Scientist: The target is an anti-sigma factor antagonist from Bacillota: MPLTVKKQGEKLVASIRGDIDHHSALALRNAIDEAISRFRSKTLVLDFSEVTFMDSSGVGLVLGRYRNICAYGGELELRGLSLRHMKIMKLSGIEKIAKIKGGEENVKAAK

The starting nanobody, numbered sequentially along its chain, is: QVQLQESGGGLVQAGGSLRLSCAASGNIDSLDLMGWYRQAPGKEREFVAAILRAGYTDYADSVKGRFTISRDNAKNTVYLQMNSLKPEDTAVYYCASIISNYWGQGTQVTVSS

Modelled complex:
């Protein structure tokens, strides 16, 4: 499964690899929801650093996870979005329900 | 404070259609994520559909392809178009401000065979 889930303090970090489309989103949804139910961490982090392709299914993945965690007062954070994927998330309105981090980290003095 | 008022419920035969409406007012940020939930007798309340202010939608698997959520942001109104209704869709339907965890009073939908 192209997903790694690790607990880091008060955060549950789900690192996604490969493509997010309507096929892969189902398995990702189920695996992340199982981890949410098990740990109920205050912050869920979705890390997109190794996502190669993402269509609007990625918006649905984020939205559904928000619904699940806000039921117990949890917060949602997105990391590692490419500029293209960040545009998709912002145009869909995801910034209203999740903190979007990443662009700043990737802007740095990489050279 | 959020106020939500549902309408459009009723009795319909299986295969029929209904359109629910939810007039919303209150804190504008609380209306960014709106949705519909339903509760059948003896069951827990379950998610049906959600919509972001920008128009992105999400649906429970059981209603995909049959139900459509939409919204009119100028009127602060959310709609649920329900097609191909089945007896299993019988429930009280609640409009919700998901961010604020605030609910309307519900509207009954009854689907007869």
């Amino acid at each position: 499964m192209p997903l790694t889930v690790k607990k880091q303090g008060e955060k549950l970090v789900a690192s996604i690899r490969g493509d997010i489309d309507h096929h892969s989103a189902l398995a990702l949804r189920n695996a992340i929801d199982e981890a949410i139910s098990r740990f109920r961490s205050k912050t869920l982090v979705l890390d997109f650093s190794e996502v190669t392709f993402m269509d609007s299914s990625g918006v649905g993945l984020v939205l559904g996870r928000y619904r699940n965690i806000c039921a117990y007062g949890g917060e949602l954070e997105l990391r590692g979005l490419s500029l293209r994927h960040m545009k998709i998330m912002k145009l869909s309105g995801i910034e209203k329900i999740a903190k979007i981090k990443g662009g700043e980290e990737n802007v740095k003095a990489a050279k | 404070q959020v106020q939500l008022q549902e309408s459009g419920g009723g009795l319909v035969q299986a295969g029929g259609s209904l359109r629910l409406s939810c007039a919303a007012s209150g804190n504008i940020d609380s209306l960014d994520l709106m949705g519909w939930y339903r509760q059948a007798p003896g069951k827990e309340r379950e998610f049906v559909a959600a919509i972001l202010r920008a128009g992105y939608t999400d649906y429970a698997d059981s209603v995909k392809g049959r139900f459509t959520i939409s919204r009119d942001n100028a009127k602060n109104t959310v709609y649920l178009q329900m097609n191909s209704l089945k007896p299993e869709d019988t429930a009280v339907y609640y409009c919700a401000s998901i961010i604020s965890n605030y609910w309307g009073q519900g509207t009954q939908v009854t689907v007869s065979s």

All structures and binding effects here are computed rather than measured.

Scientist: In the binder's CDR3, I98 only grazes the target's C70. Is predicted binding impaired by I98->K?

Colleague: Yes, it's impaired. The lysine just brushes the target's Y66. Elsewhere, binder D32 gains a salt bridge to target K96, while binder Y56 shifts from target G60 and L63 toward S56 and S92. A positive charge may be unwelcome near the target's R67.

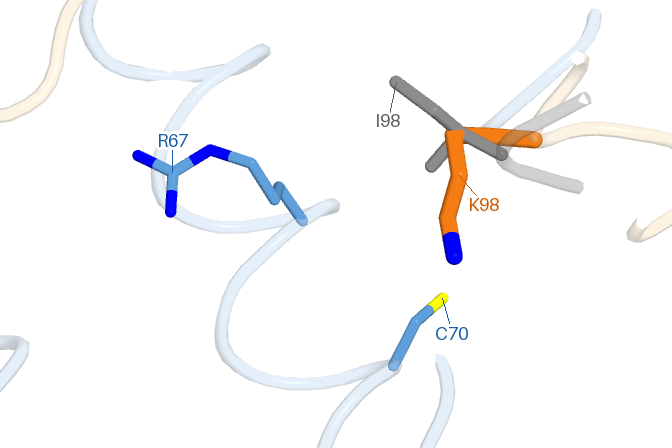
I98->K near target R67 and C70, with the old side chain gray, the new one orange and target residues blue. In every panel, a dashed line is a polar contact in that particular model; the text goes by what most predictions agree on, which may be fewer bonds.

Scientist: Binder L33, in CDR1, rests against the target's L63 and Y66. What would you anticipate from L33->W?

Colleague: A steep decline in predicted binding. No reliable bound arrangement emerges. The indole is probably too bulky for the space that leucine fills.

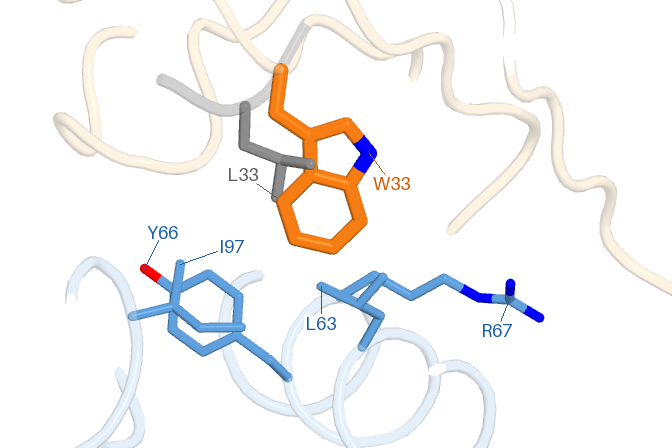
L33->W with target L63, Y66, R67 and I97.

Scientist: A54, in the binder's CDR2, sits against target S92. Does A54->G make the modelled association less stable?

Colleague: Yes, it becomes less stable. Glycine hardly reaches S92, so losing the methyl group likely removes a small but useful contact, and may also loosen the loop.

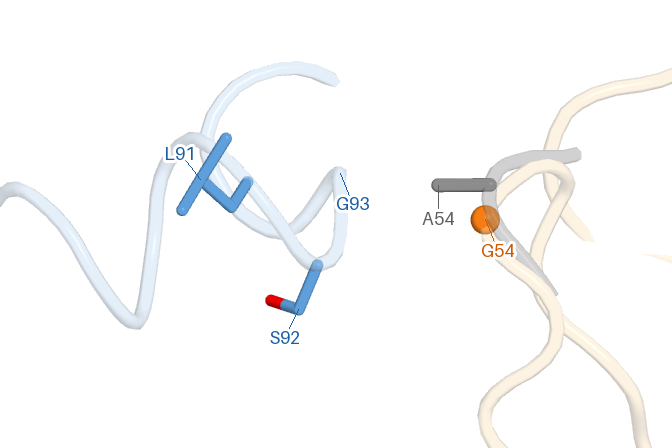
A54->G beside target L91, S92 and G93.

Scientist: Binder Y56, also in CDR2, lies across target V59, G60 and L63 and hydrogen-bonds to the G60 backbone. Would Y56->N strengthen the grip?

Colleague: No, the predicted grip is much weaker, and the mutant has no dependable pose. A short polar amide may be a poor match for that largely nonpolar patch.

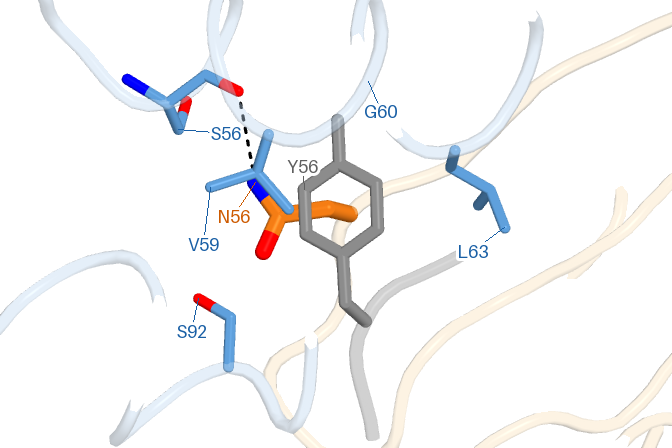
Y56->N with target S56, V59, G60, L63 and S92.

Scientist: The binder's D32, in CDR1, leans on target K96. Is D32->Q a gain-of-affinity substitution?

Colleague: Yes, predicted affinity improves, and this mutant becomes the baseline. Glutamine keeps the K96 contact, and binder D29 now forms a salt bridge with that lysine. Binder Y56 trades target G60 and L63 for S92. A neutral amide may suit this spot because it avoids crowding negative charge near D29.

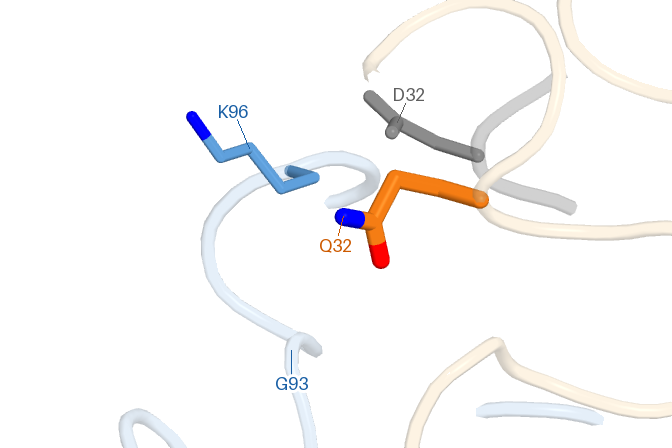
D32->Q near target G93 and K96.

Scientist: In this baseline, binder Y56 contacts target V59 and S92. Is binding impaired by Y56->H?

Colleague: No, it's predicted to be preserved. Histidine meets the same two residues, so one flat ring can apparently stand in for another. With no clear gain, the baseline keeps tyrosine.

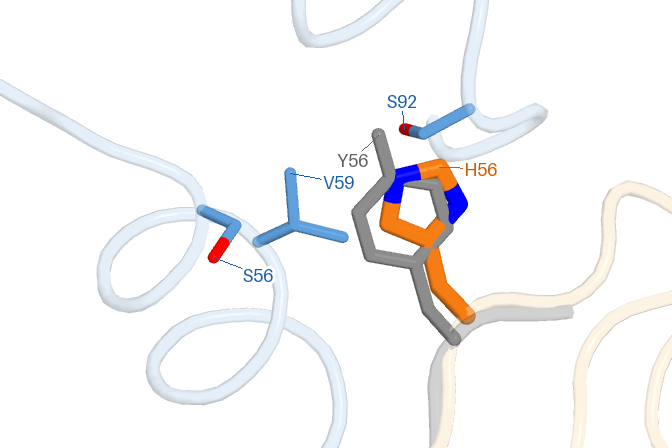
Y56->H with target S56, V59 and S92.

Scientist: Binder D58, in CDR2, touches target L63 and forms a salt bridge with R67. What would you expect from D58->L?

Colleague: A decline in computed binding. Leucine still touches L63 but cannot pair with the arginine. Binder Y56 also lets go of target S92 and hydrogen-bonds to the S56 backbone. The lost salt bridge is the likeliest cost.

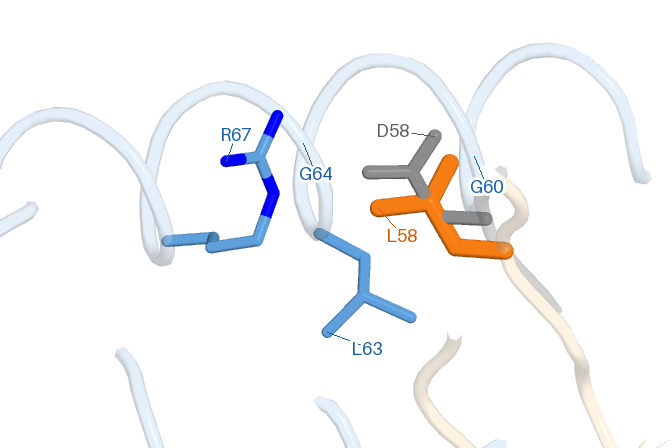
D58->L with target G60, L63, G64 and R67.

Scientist: Back to binder A54, against target S92. Does A54->P destabilize the association?

Colleague: No, predicted stability is about the same, and alanine stays. Proline contacts both S92 and G93. Binder Y56 returns from S92 to target G60 and L63, while binder D58 loses L63. These exchanges may cancel out. Proline, unlike glycine, seems to supply the compact contact this position offers.

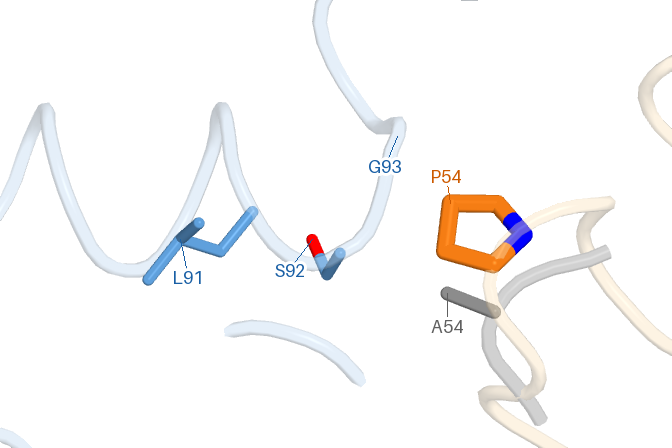
A54->P beside target L91, S92 and G93.

Scientist: L52, in the binder's CDR2, nestles against target L63. Would L52->Y strengthen the grip?

Colleague: No, it weakens the modelled grip severely, leaving no trustworthy pose. I'd infer that a large, rigid ring with a polar tip doesn't fit this hydrophobic spot.

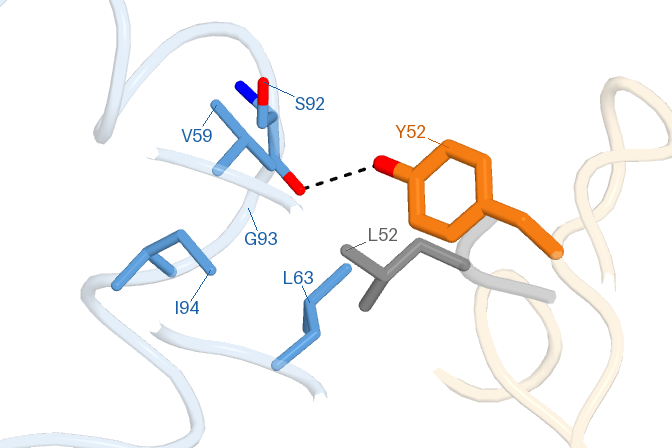
L52->Y with target V59, L63, S92, G93 and I94.

Scientist: Binder Y56 still rests on target V59 and S92. Is Y56->E a gain-of-affinity substitution?

Colleague: No, it sharply reduces predicted affinity, and the complex has no convincing arrangement. A carboxylate would be costly to strip of water beside V59. Like asparagine, glutamate brings polar atoms without a ring to lay against the surface.

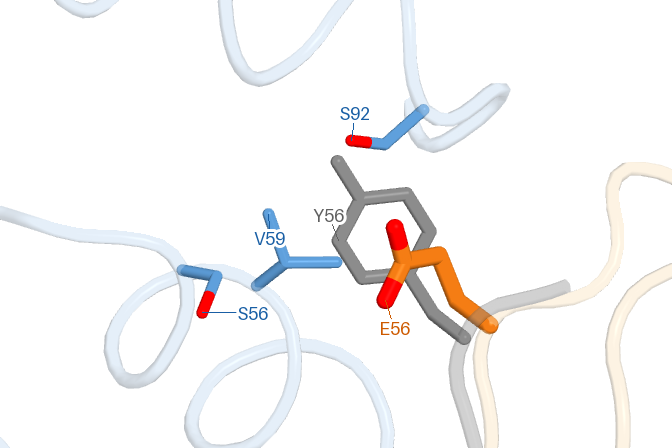
Y56->E with target S56, V59 and S92.

Scientist: Binder L33 contacts target L63 and Y66. Is binding impaired by L33->I?

Colleague: Yes, badly impaired in the prediction. Isoleucine keeps both contacts and adds target I97, so the contacts don't explain the loss. The two residues are isomers, which suggests that shape matters here, perhaps because isoleucine branches closer to the backbone.

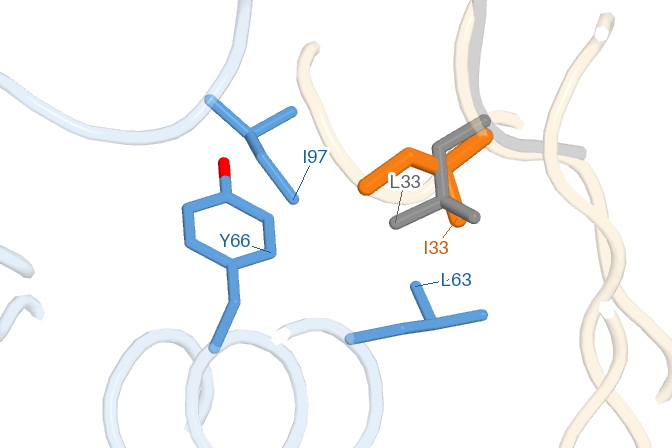
L33->I with target L63, Y66 and I97.

Scientist: T57, in the binder's CDR2, only skims target L63. What would you anticipate from T57->I?

Colleague: An improvement in predicted binding, so it joins Q32 in the baseline. The isoleucine makes no lasting contact with the target. Binder Y56 leaves S92 for target G60 and L63, regaining its backbone hydrogen bond, and binder D29 loses its salt bridge to K96. The benefit is probably indirect, perhaps through the loop's shape, since a similar Y56 shift brings no gain with proline at 54.

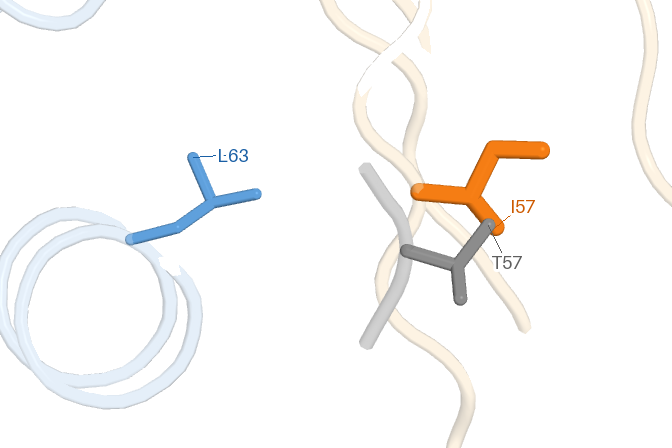
T57->I near target L63.

Scientist: Binder L33 now touches target L63, Y66 and I97. Does L33->P make the association less stable?

Colleague: Yes, far less stable as modelled, with no credible pose. Proline lacks leucine's reach and its backbone NH, so it could both vacate the hydrophobic contact and distort the end of CDR1.

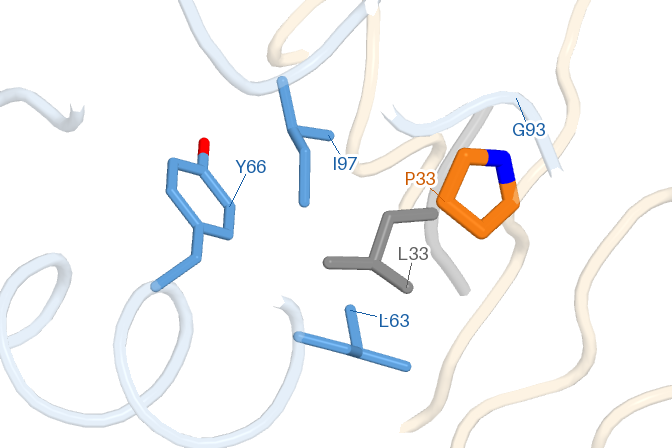
L33->P with target L63, Y66, G93 and I97.

Scientist: Binder I98 lightly brushes target Y66 and C70. Would I98->Y strengthen the grip?

Colleague: No, the predicted grip weakens. Yet tyrosine settles against target R67 and C70, and binder N101 gains contact with target A71, including a hydrogen bond to its backbone. Those additions don't account for the decline. Both lysine and tyrosine are longer than isoleucine, so a compact side chain may fit best.

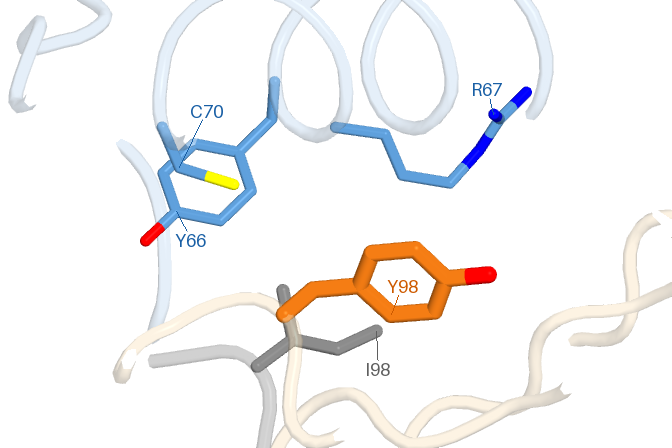
I98->Y with target Y66, R67 and C70.

Scientist: Binder Q32 lies against target K96. Is Q32->E a gain-of-affinity substitution?

Colleague: No, it lowers predicted affinity. Glutamate touches K96, but the salt bridge that appears comes from binder D29. Binder Y56 again slips from target G60 and L63 to S92. Glutamine outperforms both acids, and glutamate is nearly the same shape, so neutrality seems to be what counts.

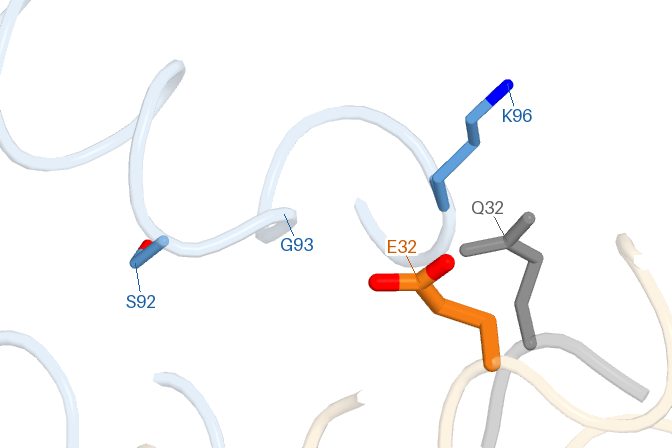
Q32->E near target S92, G93 and K96.

Scientist: Take binder L33 again, among target L63, Y66 and I97. Is binding impaired by L33->F?

Colleague: Yes, predicted binding is greatly impaired. Phenylalanine keeps L63 and I97 but loses Y66, which binder I98 now contacts. Together with tryptophan, isoleucine and proline, this suggests that the site needs leucine's particular shape as well as its hydrophobicity.

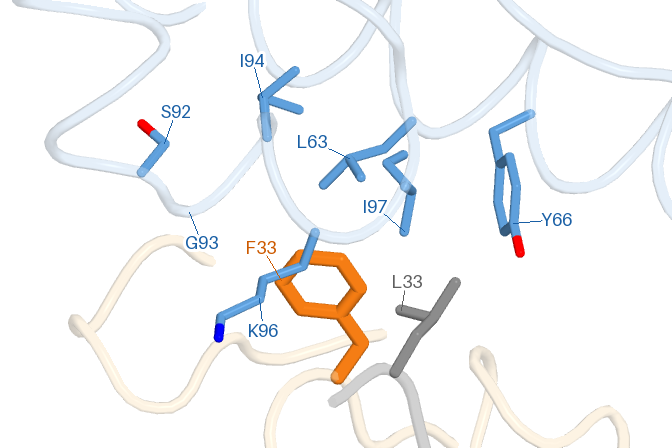
L33->F with target L63, Y66, S92, G93, I94, K96 and I97.

Scientist: Binder Y56 currently covers target V59, G60 and L63, and hydrogen-bonds to the backbones of S56 and G60. What would you expect from Y56->G?

Colleague: An improvement in computed binding, making this the baseline. The glycine's backbone hydrogen-bonds directly to the backbone of target S92, and binder L52 gains contacts with target G93, I94 and I97. Removing the side chain plausibly lets CDR2 settle closer. Asparagine and glutamate would give up the ring without granting that freedom, whereas histidine preserves a ring contact.

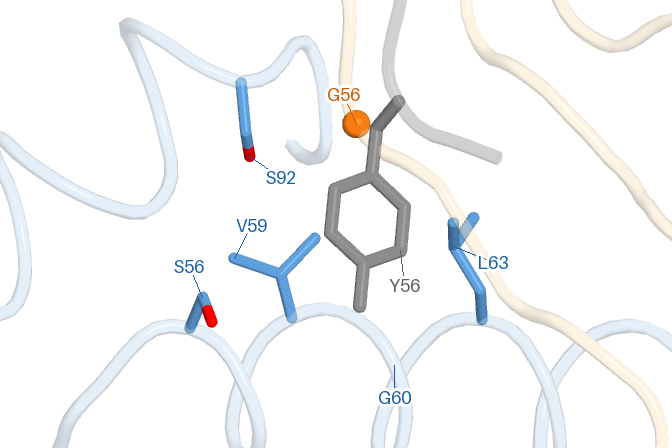
Y56->G with target S56, V59, G60, L63 and S92.

Scientist: Next door, binder G55 scarcely touches target S92. Does G55->N make the association less stable?

Colleague: No, predicted stability is about the same, so glycine stays. Asparagine makes equally faint contact with S92. It often tolerates the turn conformations that glycine adopts, which may explain the indifference.

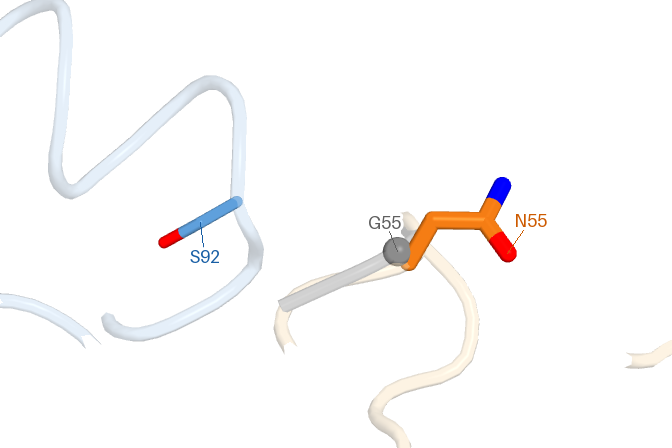
G55->N near target S92.

Scientist: Which design comes out best overall?

Colleague: The one carrying D32->Q/Y56->G/T57->I. It has a confidently modelled interface and is predicted to bind far better than the starting nanobody.

Its sequence is: QVQLQESGGGLVQAGGSLRLSCAASGNIDSLQLMGWYRQAPGKEREFVAAILRAGGIDYADSVKGRFTISRDNAKNTVYLQMNSLKPEDTAVYYCASIISNYWGQGTQVTVSS

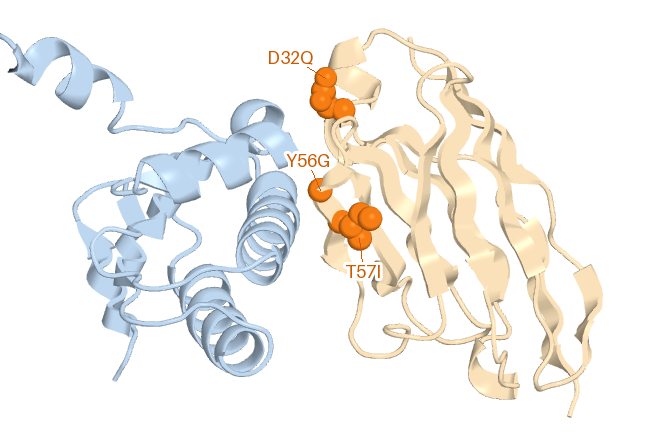
The final complex, with the target pale blue, the binder pale orange and side chains that differ from the start as orange spheres.

Scientist: So what does this target want from a binder?

Colleague: The predictions favor closely fitted aliphatic side chains on its hydrophobic helical surface. Binder L33 meets target L63 and Y66, L52 meets L63, G93, I94 and I97, and I99 meets Y66 and I97. Around those, binder D58 pairs with target R67, which also contacts binder F47 and I98. The framework's D61 pairs with target R29, despite the like charge of binder K64 nearby. Positions 47, 61, 64 and 99 are untested by substitution.

They also favor neutral glutamine at binder position 32 against target K96, alanine or proline at 54, isoleucine at 57, and glycine at 56, whose backbone can bond to target S92. They disfavor every tested replacement of L33, tyrosine at 52, glycine at 54, asparagine or glutamate at 56, an acid at 32, leucine in place of the acid at 58, and lysine or tyrosine at 98. On this surface, a close fit appears to matter more than added bulk.